# Side-chain changes in a nanobody against an archaeal metal-dependent transcriptional regulator

The surface covered by the starting nanobody was a helical face and adjoining loop of a metal-dependent transcriptional regulator from Archaea. It mixed charged and polar side chains with a few hydrophobic ones. All structures and binding outcomes here were computed, and none came from experiment.

Target sequence: MEDYLEAIYDLEMEKGYATTGEISSHLNINPASVTEMIQKLGRLGFVTYKKYRGVALTLKGRKAGESIKKRHDILSTFLMLLGIDKETAERDACKIEHDVDPITLDRLEKFVQFIQDAPHDPKWLKHFRYYIKTGEHPKCNKV

Starting nanobody: QVQLQESGGGLVQAGGSLRLSCAASGNFFRFNKFGWYRQAPGKEREFVAAIGSSGITYYADSVKGRFTISRDNAKNTVYLQMNSLKPEDTAVYYCASMVLGYWGQGTQVTVSS

This is the structural model for those sequences.
């Protein structure tokens, strides 16, 4: 269900609507299953049918989609900071994001923002990447 | 893979203005620190400006008051507004995802006297 809201959110941001075909292609899920989930999301108040254009998010649906996307982006960015490539980080973020307690997400968000708002890029992260490559700490006493 | 695409470079007269754009692919834009660097022929690449995930900004002394970095998270785009351009600003300008270390291909800015 959350994967559907995220997909619809992304498609709506790109072109203002999402067709069932586009959702099916985006998620790699057959159209019949997509149609069933869209109907469920409609009953729950997350989406409405937009005549001639497909599916649109309600205000409730848009808020949910943005929250899910934020969670995904925090996790993906964290994994990339560890030196994981974007493609792997995106896949693993999808696997993790539904099973992580709110406190863990809060701390990950704060950690990512701490790094990404600092005036200087962290030297310890360069040292960590050296360690990944060599298994050794760089010789550094004044960094 | 993260893709950064610069645009908006060109030829401009001294004292003029130019706006560079950097479009980021992918879903990670919102929580990333971005920056602009530049490299003139025969010189090392130098820092120009950065914008944090919260929107906090940092500038090199040589461009303070003339350049403004900004971001539009809805469009996954970083901007560099360059005013009061000088011939010394002539360089290839690179967009970067700073902490993660991804770079664009660069866009040429040429300021004629």
């Amino acid at each position: 269900m959350e994967d559907y809201l995220e997909a619809i959110y992304d498609l709506e941001m790109e072109k203002g609507y999402a067709t069932t075909g586009e959702i099916s292609s985006h998620l790699n899920i057959n159209p019949a299953s997509v149609t069933e989930m869209i109907q469920k999301l409609g009953r729950l108040g997350f989406v409405t049918y937009k005549k001639y254009r497909g599916v649109a998010l309600t205000l409730k649906g848009r808020k949910a989609g943005e929250s899910i996307k934020k969670r995904h982006d925090i996790l993906s960015t964290f994994l990339m900071l560890l030196g994981i490539d974007k493609e792997t980080a995106e896949r693993d973020a999808c696997k993790i994001e539904h099973d992580v307690d709110p406190i863990t997400l809060d701390r990950l968000e704060k950690f990512v923002q701490f790094i990404q708002d600092a005036p200087h890029d962290p030297k310890w992260l360069k040292h960590f990447r050296y360690y990944i490559k060599t298994g050794e700490h760089p010789k550094c006493n004044k960094v | 893979q993260v893709q950064l695409q610069e645009s908006g470079g060109g030829l401009v007269q001294a004292g003029g203005s130019l706006r560079l754009s950097c479009a980021a692919s992918g879903n990670f834009f919102r929580f990333n620190k971005f920056g602009w660097y530049r490299q003139a022929p025969g010189k090392e690449r130098e820092f120009v400006a950065a914008i944090g995930s919260s929107g906090i900004t940092y500038y090199a002394d040589s461009v303070k008051g003339r350049f403004t970095i900004s971001r539009d998270n809805a469009k996954n785009t970083v901007y560099l507004q360059m005013n009061s351009l000088k011939p010394e600003d002539t360089a290839v300008y690179y967009c970067a995802s700073m902490v993660l270390g991804y770079w664009g291909q660069g866009t040429q800015v040429t300021v004629s006297s």

Residues were numbered sequentially along each chain, without an antibody numbering scheme. The nanobody's CDR1 lay across target residues K69 to I74 and reached Q116 and D121. CDR2 ran along target D117 to P119, and CDR3 met target M80, L81, I115 and Q116. Every change was made in the binder, and each design was compared with its parent, the best design up to that point.

## 1. G52S

G52, in CDR2, only grazed target Q116 and D117. According to the prediction, the G52S variant bound the target worse than the parent. It had no reliable pose, and the change was dropped. The serine hydroxyl may have been awkward to fit so close to the target.

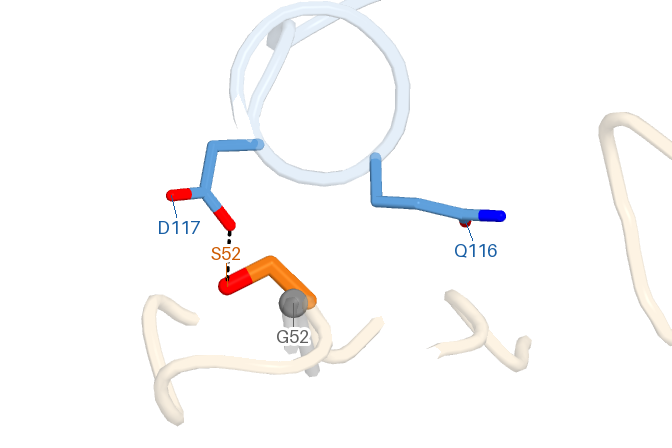
G52S beside target Q116 and D117, with the old side chain gray, the new one orange and target residues blue. These views use one predicted model apiece and draw its polar contacts as dashes; the text goes by what most predictions agree on, which may be fewer bonds.

## 2. S53D and L100S

S53, in CDR2, hydrogen-bonded to the backbone of target Q116 and to D117, while L100, in CDR3, rested on target M80 and L81. Introducing S53D and L100S gave a large decline in predicted binding, with no dependable pose. An aspartate could have repelled target D117, and a serine would have left the hydrophobic pair poorly covered. Neither change was kept.

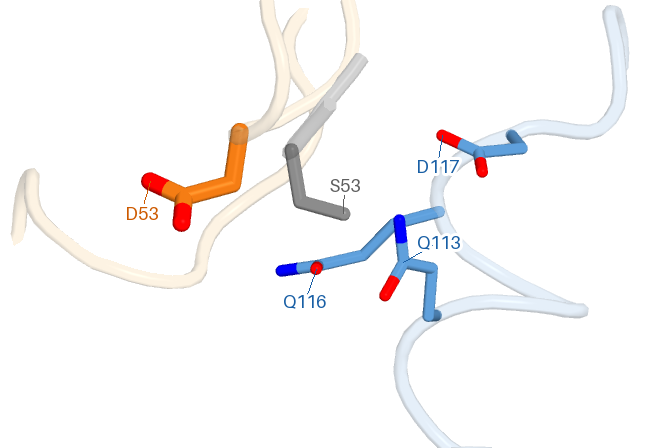
S53D with target Q113, Q116 and D117.

## 3. S54G

S54, in CDR2, hydrogen-bonded to target D117 through both backbone and side chain. With S54G, the predicted affinity fell steeply. The complex could not be modelled with confidence, and the parent stayed. Glycine removed a hydroxyl suited to the carboxylate and probably made the loop more flexible.

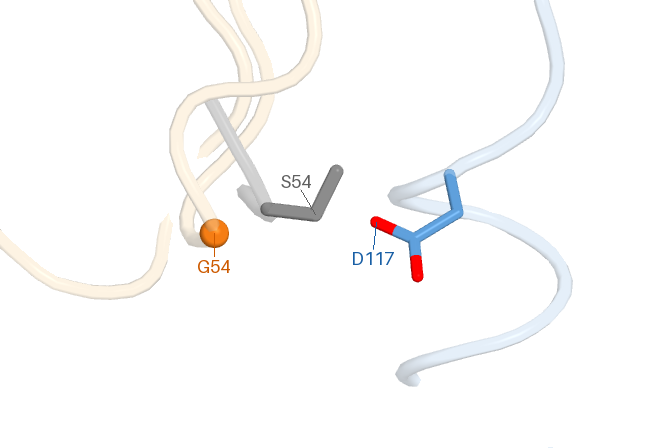
S54G opposite target D117.

## 4. F28V and I56V

F28, in CDR1, brushed target K86, and I56, in CDR2, lay against target D117. The F28V/I56V variant was predicted to bind about as well as the parent.

V28 packed against target M80, and V56 kept the D117 contact. Binder N27 gained a hydrogen bond to target E90, while binder N32 lost its bond to target Q116. Such gains and losses may have balanced. The smaller side chains were tolerated but not adopted.

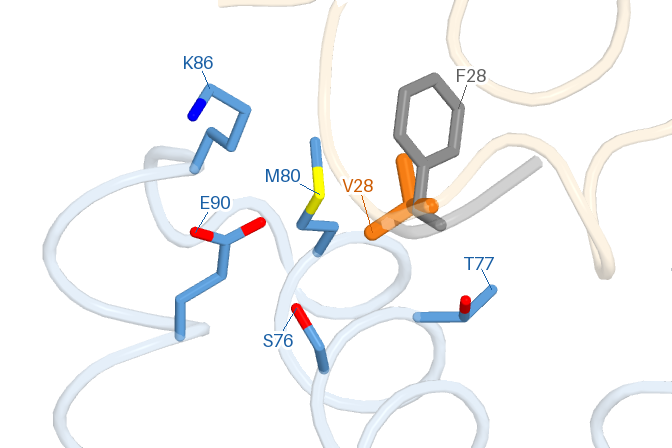
F28V among target S76, T77, M80, K86 and E90.

## 5. S54E

This change put glutamate in place of the serine bonded to target D117. The computed verdict on S54E was an impaired binder. No convincing pose emerged, and serine was retained. Like glycine, glutamate could not supply the hydroxyl, and it would also have brought a negative charge near the target's aspartate.

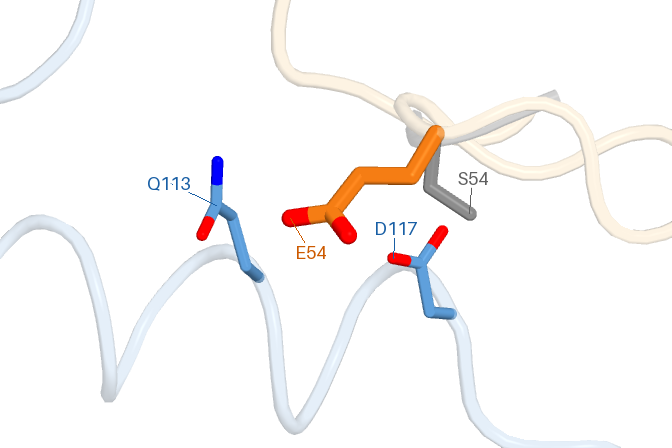
S54E, laid onto the parent's pose, with target Q113 and D117.

## 6. G26E, R30N and S54G

In CDR1, G26 lightly touched target K86, and R30 skimmed target E66, K70 and D73. S54 was bonded to target D117. Engineered into the parent, G26E, R30N and S54G loosened predicted binding, and the set was discarded.

The pose was uncertain. S54G had been harmful alone and could have accounted for the decline, though no contacts were available to explain why the loss was smaller here.

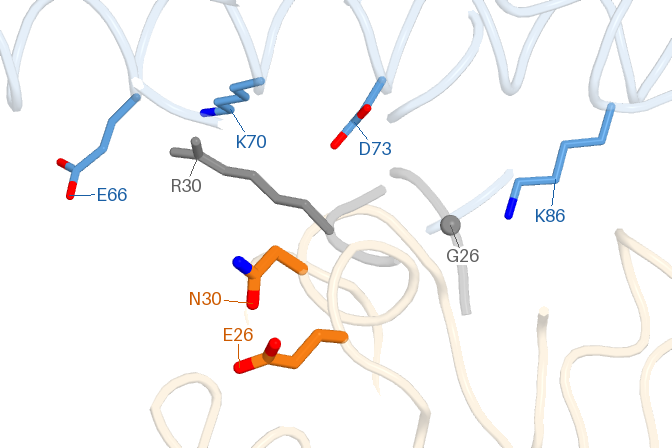
R30N and G26E with target E66, K70, D73 and K86.

## 7. K33P and V99S

K33, in CDR1, formed a salt bridge with target D121 and hydrogen bonds to Q116 and the A118 backbone. V99, in CDR3, packed against target I115 and Q116. According to the prediction, the K33P/V99S variant bound far worse than the parent.

It found no trustworthy pose and was set aside. Proline lacks both lysine's charge and a backbone NH, and serine offers less packing surface than valine. Either change could have contributed.

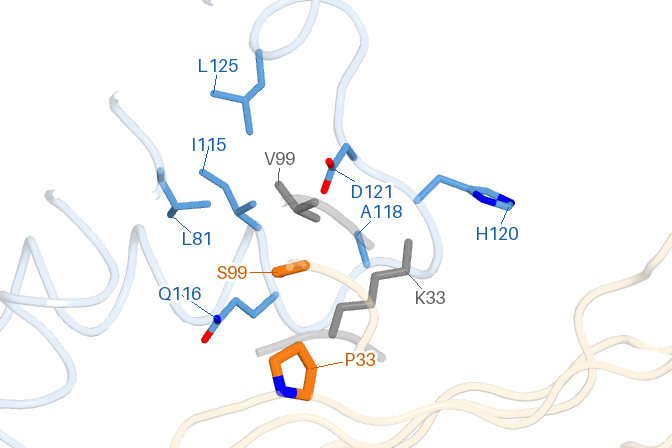
K33P and V99S with target residues including I115, Q116, A118 and D121.

## 8. S53A, S54G and V99S

Binder S53 and S54 both bonded to target D117, and V99 sat against target I115 and Q116. Introducing S53A, S54G and V99S brought a decline in modelled binding. The placement was unreliable, and the parent stood. Removing both hydroxyls from the target's aspartate was a plausible cause, but the share of V99S could not be separated.

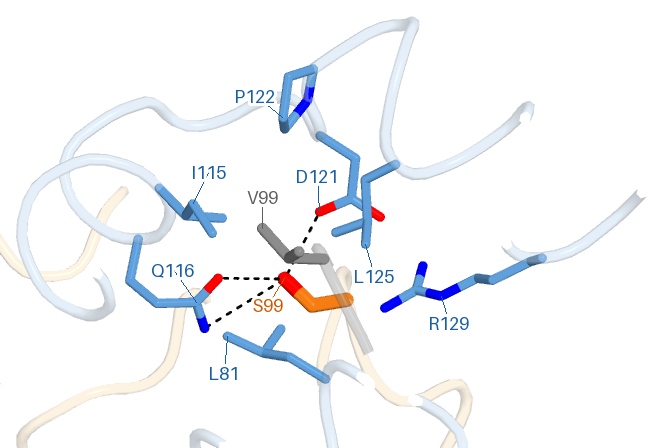
V99S with target residues including L81, I115, Q116 and D121.

## 9. K33L and S54D

Binder K33 paired with target D121, and S54 with target D117. With K33L and S54D, the expected affinity dropped sharply. No credible pose remained, and neither change was retained. Leucine could not form the salt bridge, and aspartate would have faced a like charge, so both acidic target residues probably lost a suitable partner.

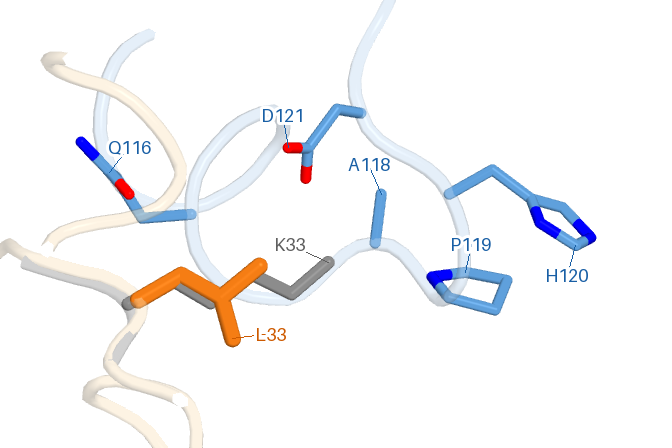
K33L, laid onto the parent's pose, with target Q116 and A118 to D121.

## 10. G52A and L100Q

Binder G52 made faint contact with target Q116 and D117, and L100 covered target M80 and L81. The G52A/L100Q variant bound about as well as the parent in the model.

The pose shifted. A52 packed against target D117, A118 and P119, Q100 met target T77 and M80, and binder F28 moved onto target K69, K70 and D73. The new packing may have offset the lost contact with target L81. Position 52 could evidently hold a methyl group in this setting, but the parent was kept.

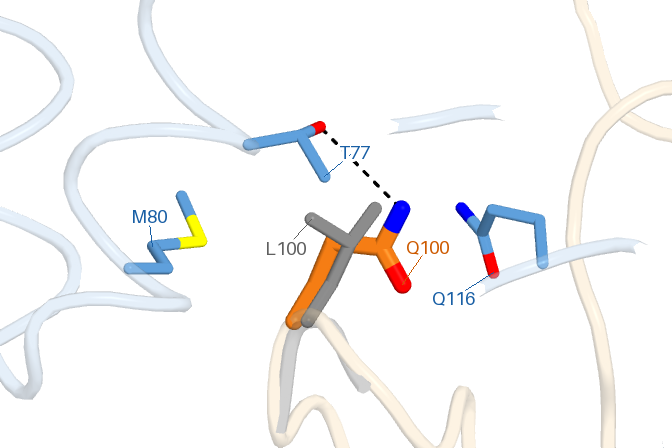
L100Q with target T77, M80 and Q116, the old binder laid onto the new pose.

## 11. S53T

Threonine replaced the serine bonded to target D117 and the Q116 backbone. For S53T, the predicted verdict was a weaker binder. Its pose was unresolved, and the change was dropped. Since threonine also has a hydroxyl, its extra methyl group may have crowded the site or turned that hydroxyl away.

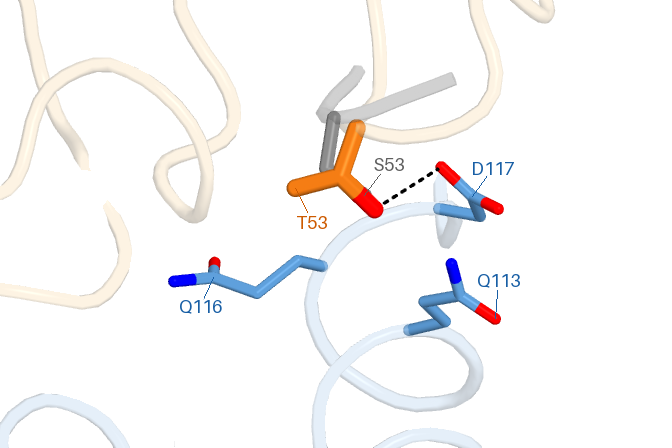
S53T beside target Q113, Q116 and D117.

## 12. G26E, F31H and S54G

F31, in CDR1, packed against target K70, D73 and I74. Binder G26 grazed target K86, and S54 bonded to target D117. Built into the parent, G26E, F31H and S54G greatly loosened predicted binding.

The design had no reliable pose and was not kept. Histidine might have suited target I74 less well, but S54G alone had already caused a large loss.

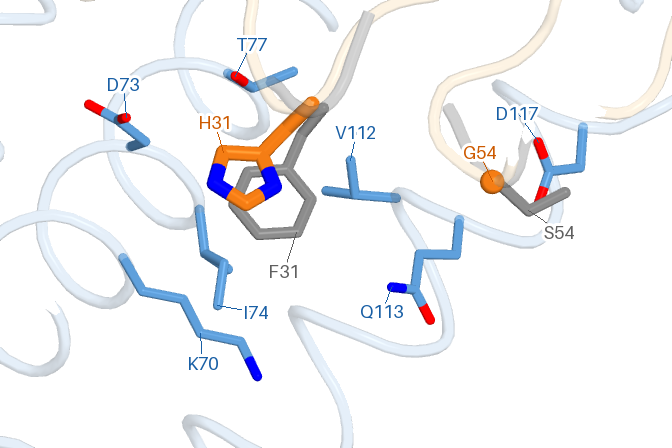
F31H and S54G, laid onto the parent's pose, with target residues including K70, D73, I74 and D117.

## 13. V99T and L100F

In CDR3, V99 lay on target I115 and Q116, and L100 on target M80 and L81. According to the prediction, the V99T/L100F variant bound better than the parent, and it became the new parent.

T99 hydrogen-bonded to target Q116 and D121 and, through its backbone, to R129. F100 covered target T77 as well as M80 and L81. Binder R30 also gained a salt bridge with target D73. Threonine offered a hydroxyl in a valine-like shape, and phenylalanine a broader hydrophobic face. Either or both could have helped.

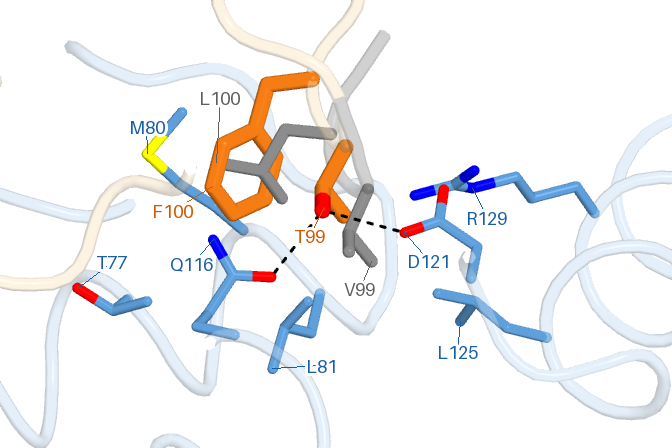
V99T and L100F with target residues including T77, M80, L81, Q116, D121 and R129.

## 14. G52S, Y58W and T99I

In CDR2, G52 skimmed target Q116 and D117, while Y58 bonded to the D117 backbone and packed against A118 and P119. Binder T99 bonded to target Q116, D121 and R129. Introducing G52S, Y58W and T99I produced a steep decline in computed binding, and all were discarded.

No pose could be trusted. G52S had been unfavorable alone, and the other changes each removed a bonding hydroxyl, so several causes were possible.

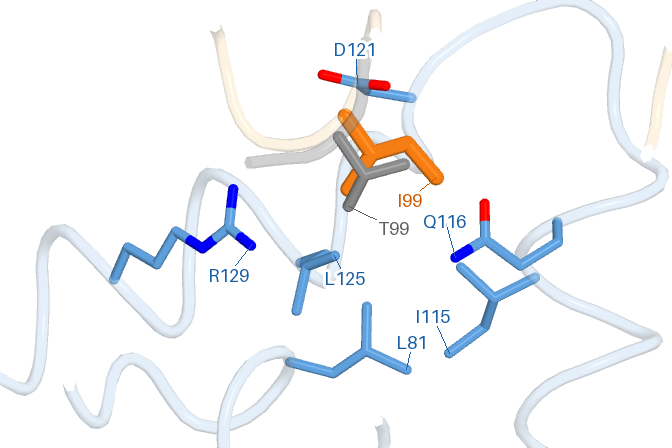
T99I with target residues including Q116, D121, L125 and R129.

## 15. F31Y, N32I and M98L

In this parent, F31 packed among target K70, D73, I74, T77, V112 and Q113. Its neighbor N32 only brushed target Q116, and M98, in CDR3, brushed target P119 and D121. With F31Y, N32I and M98L, the predicted affinity rose, and all three were carried forward.

Y31 kept the ring's packing and added a hydrogen bond to target E109. I32 and L98 remained at the margins of the interface. The new bond was the most visible explanation, although no design isolated F31Y.

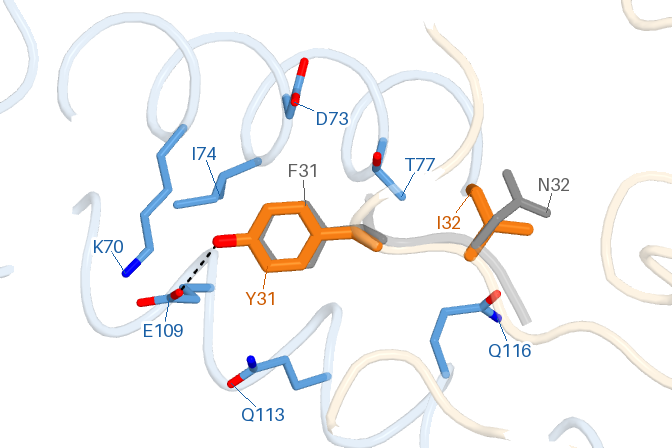
F31Y and N32I with target residues including I74, T77, E109 and Q116.

## 16. Y31T

Binder Y31 spanned the target from K70, D73, I74 and T77 to E109, V112 and Q113. The Y31T variant was predicted to bind worse, so tyrosine stayed.

T31 still touched target D73, I74 and T77 and hydrogen-bonded to T77, but it lost K70, E109, V112 and Q113. A short side chain apparently could not replace the reach of the ring, even with a hydroxyl of its own.

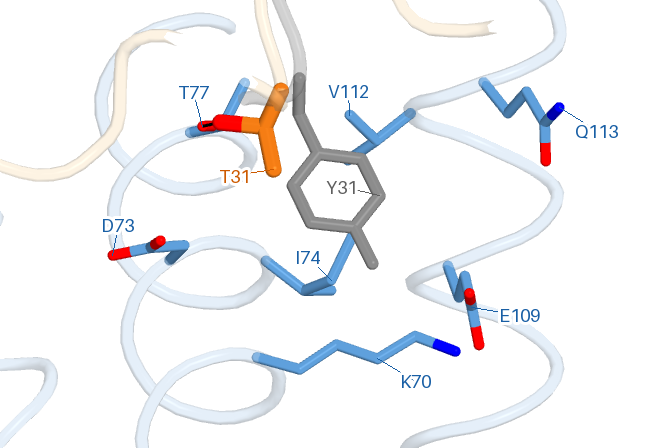
Y31T with target K70, D73, I74, T77, E109, V112 and Q113.

## 17. I32H, Y58L and T99L

Binder I32 grazed target T77 and Q116, Y58 lay along target D117 to P119, and T99 bonded to target Q116, D121 and R129. The modelled verdict on I32H, Y58L and T99L together was a much poorer binder, and the parent remained.

H32 stayed peripheral. L58 packed against target P119 and H120 without a hydrogen bond. L99 touched target D121 and L125 and kept the backbone bond to R129, but lost the bonds to Q116 and D121. Losing polar partners at positions 58 and 99 may have been costly, though neither was tested separately here.

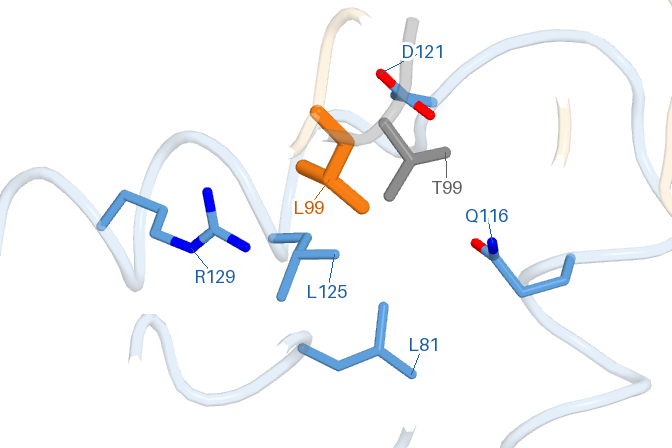
T99L with target L81, Q116, D121, L125 and R129.

## 18. Y58D

Binder Y58 bonded to the backbone of target D117 and packed against A118 and P119. Engineered into the parent, Y58D tightened predicted binding and was kept.

D58 packed against target P119 and H120 and hydrogen-bonded to H120. Leucine had reached the same residues but could not make that bond, which suggested that the carboxylate's pairing with histidine mattered. Contacts also shifted elsewhere: binder G26 gained a backbone bond to target K86, and binder S53 lost its backbone bond to target D117.

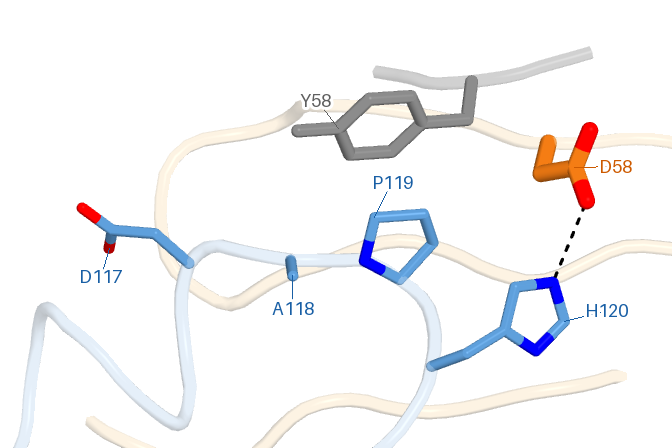
Y58D with target D117, A118, P119 and H120.

## The resulting nanobody

Design 18 was the best overall, carrying F31Y, N32I, Y58D, M98L, V99T and L100F. It was predicted to bind far better than the starting nanobody, with moderate confidence in the modelled interface.

Final sequence: QVQLQESGGGLVQAGGSLRLSCAASGNFFRYIKFGWYRQAPGKEREFVAAIGSSGITDYADSVKGRFTISRDNAKNTVYLQMNSLKPEDTAVYYCASLTFGYWGQGTQVTVSS

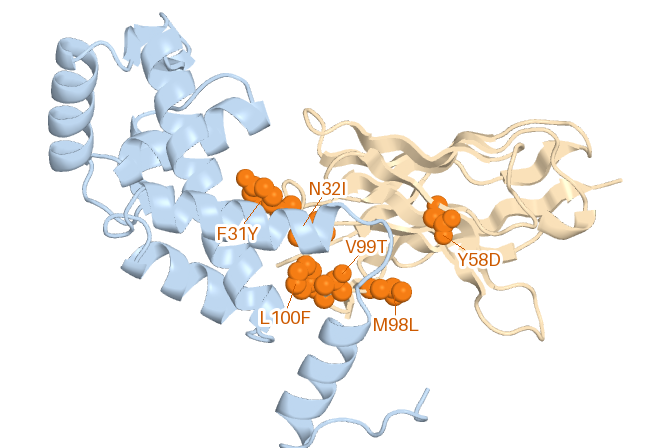
The whole final complex, with the target pale blue, the binder pale orange and the side chains that differ from the start as orange spheres.

## What this target wants from a binder

On the helical face, the predictions favored a large aromatic residue at binder position 31, with tyrosine spanning target I74 to V112 and bonding to E109. Binder R30 complemented target E66 and D73. Phenylalanine at position 100 suited target M80 and L81, although its gain came jointly with V99T.

Around target Q116 to D121, the predictions favored closely matched polar partners: serine at binder positions 53 and 54 beside D117, aspartate at 58 for H120, and lysine at 33 and threonine at 99 for D121. The evidence for 33 and 99 came only from combined changes. S54 merely packed against D117 in the final model, so its value may have extended beyond hydrogen bonding.

Single changes argued against serine at 52, threonine at 31 or 53, and glycine or glutamate at 54. Combined changes also cautioned against removing K33 or putting isoleucine or leucine at 99. Acidic side chains were best kept away from positions 53 and 54, where they would face target D117, even though one was favored at 58, opposite target H120.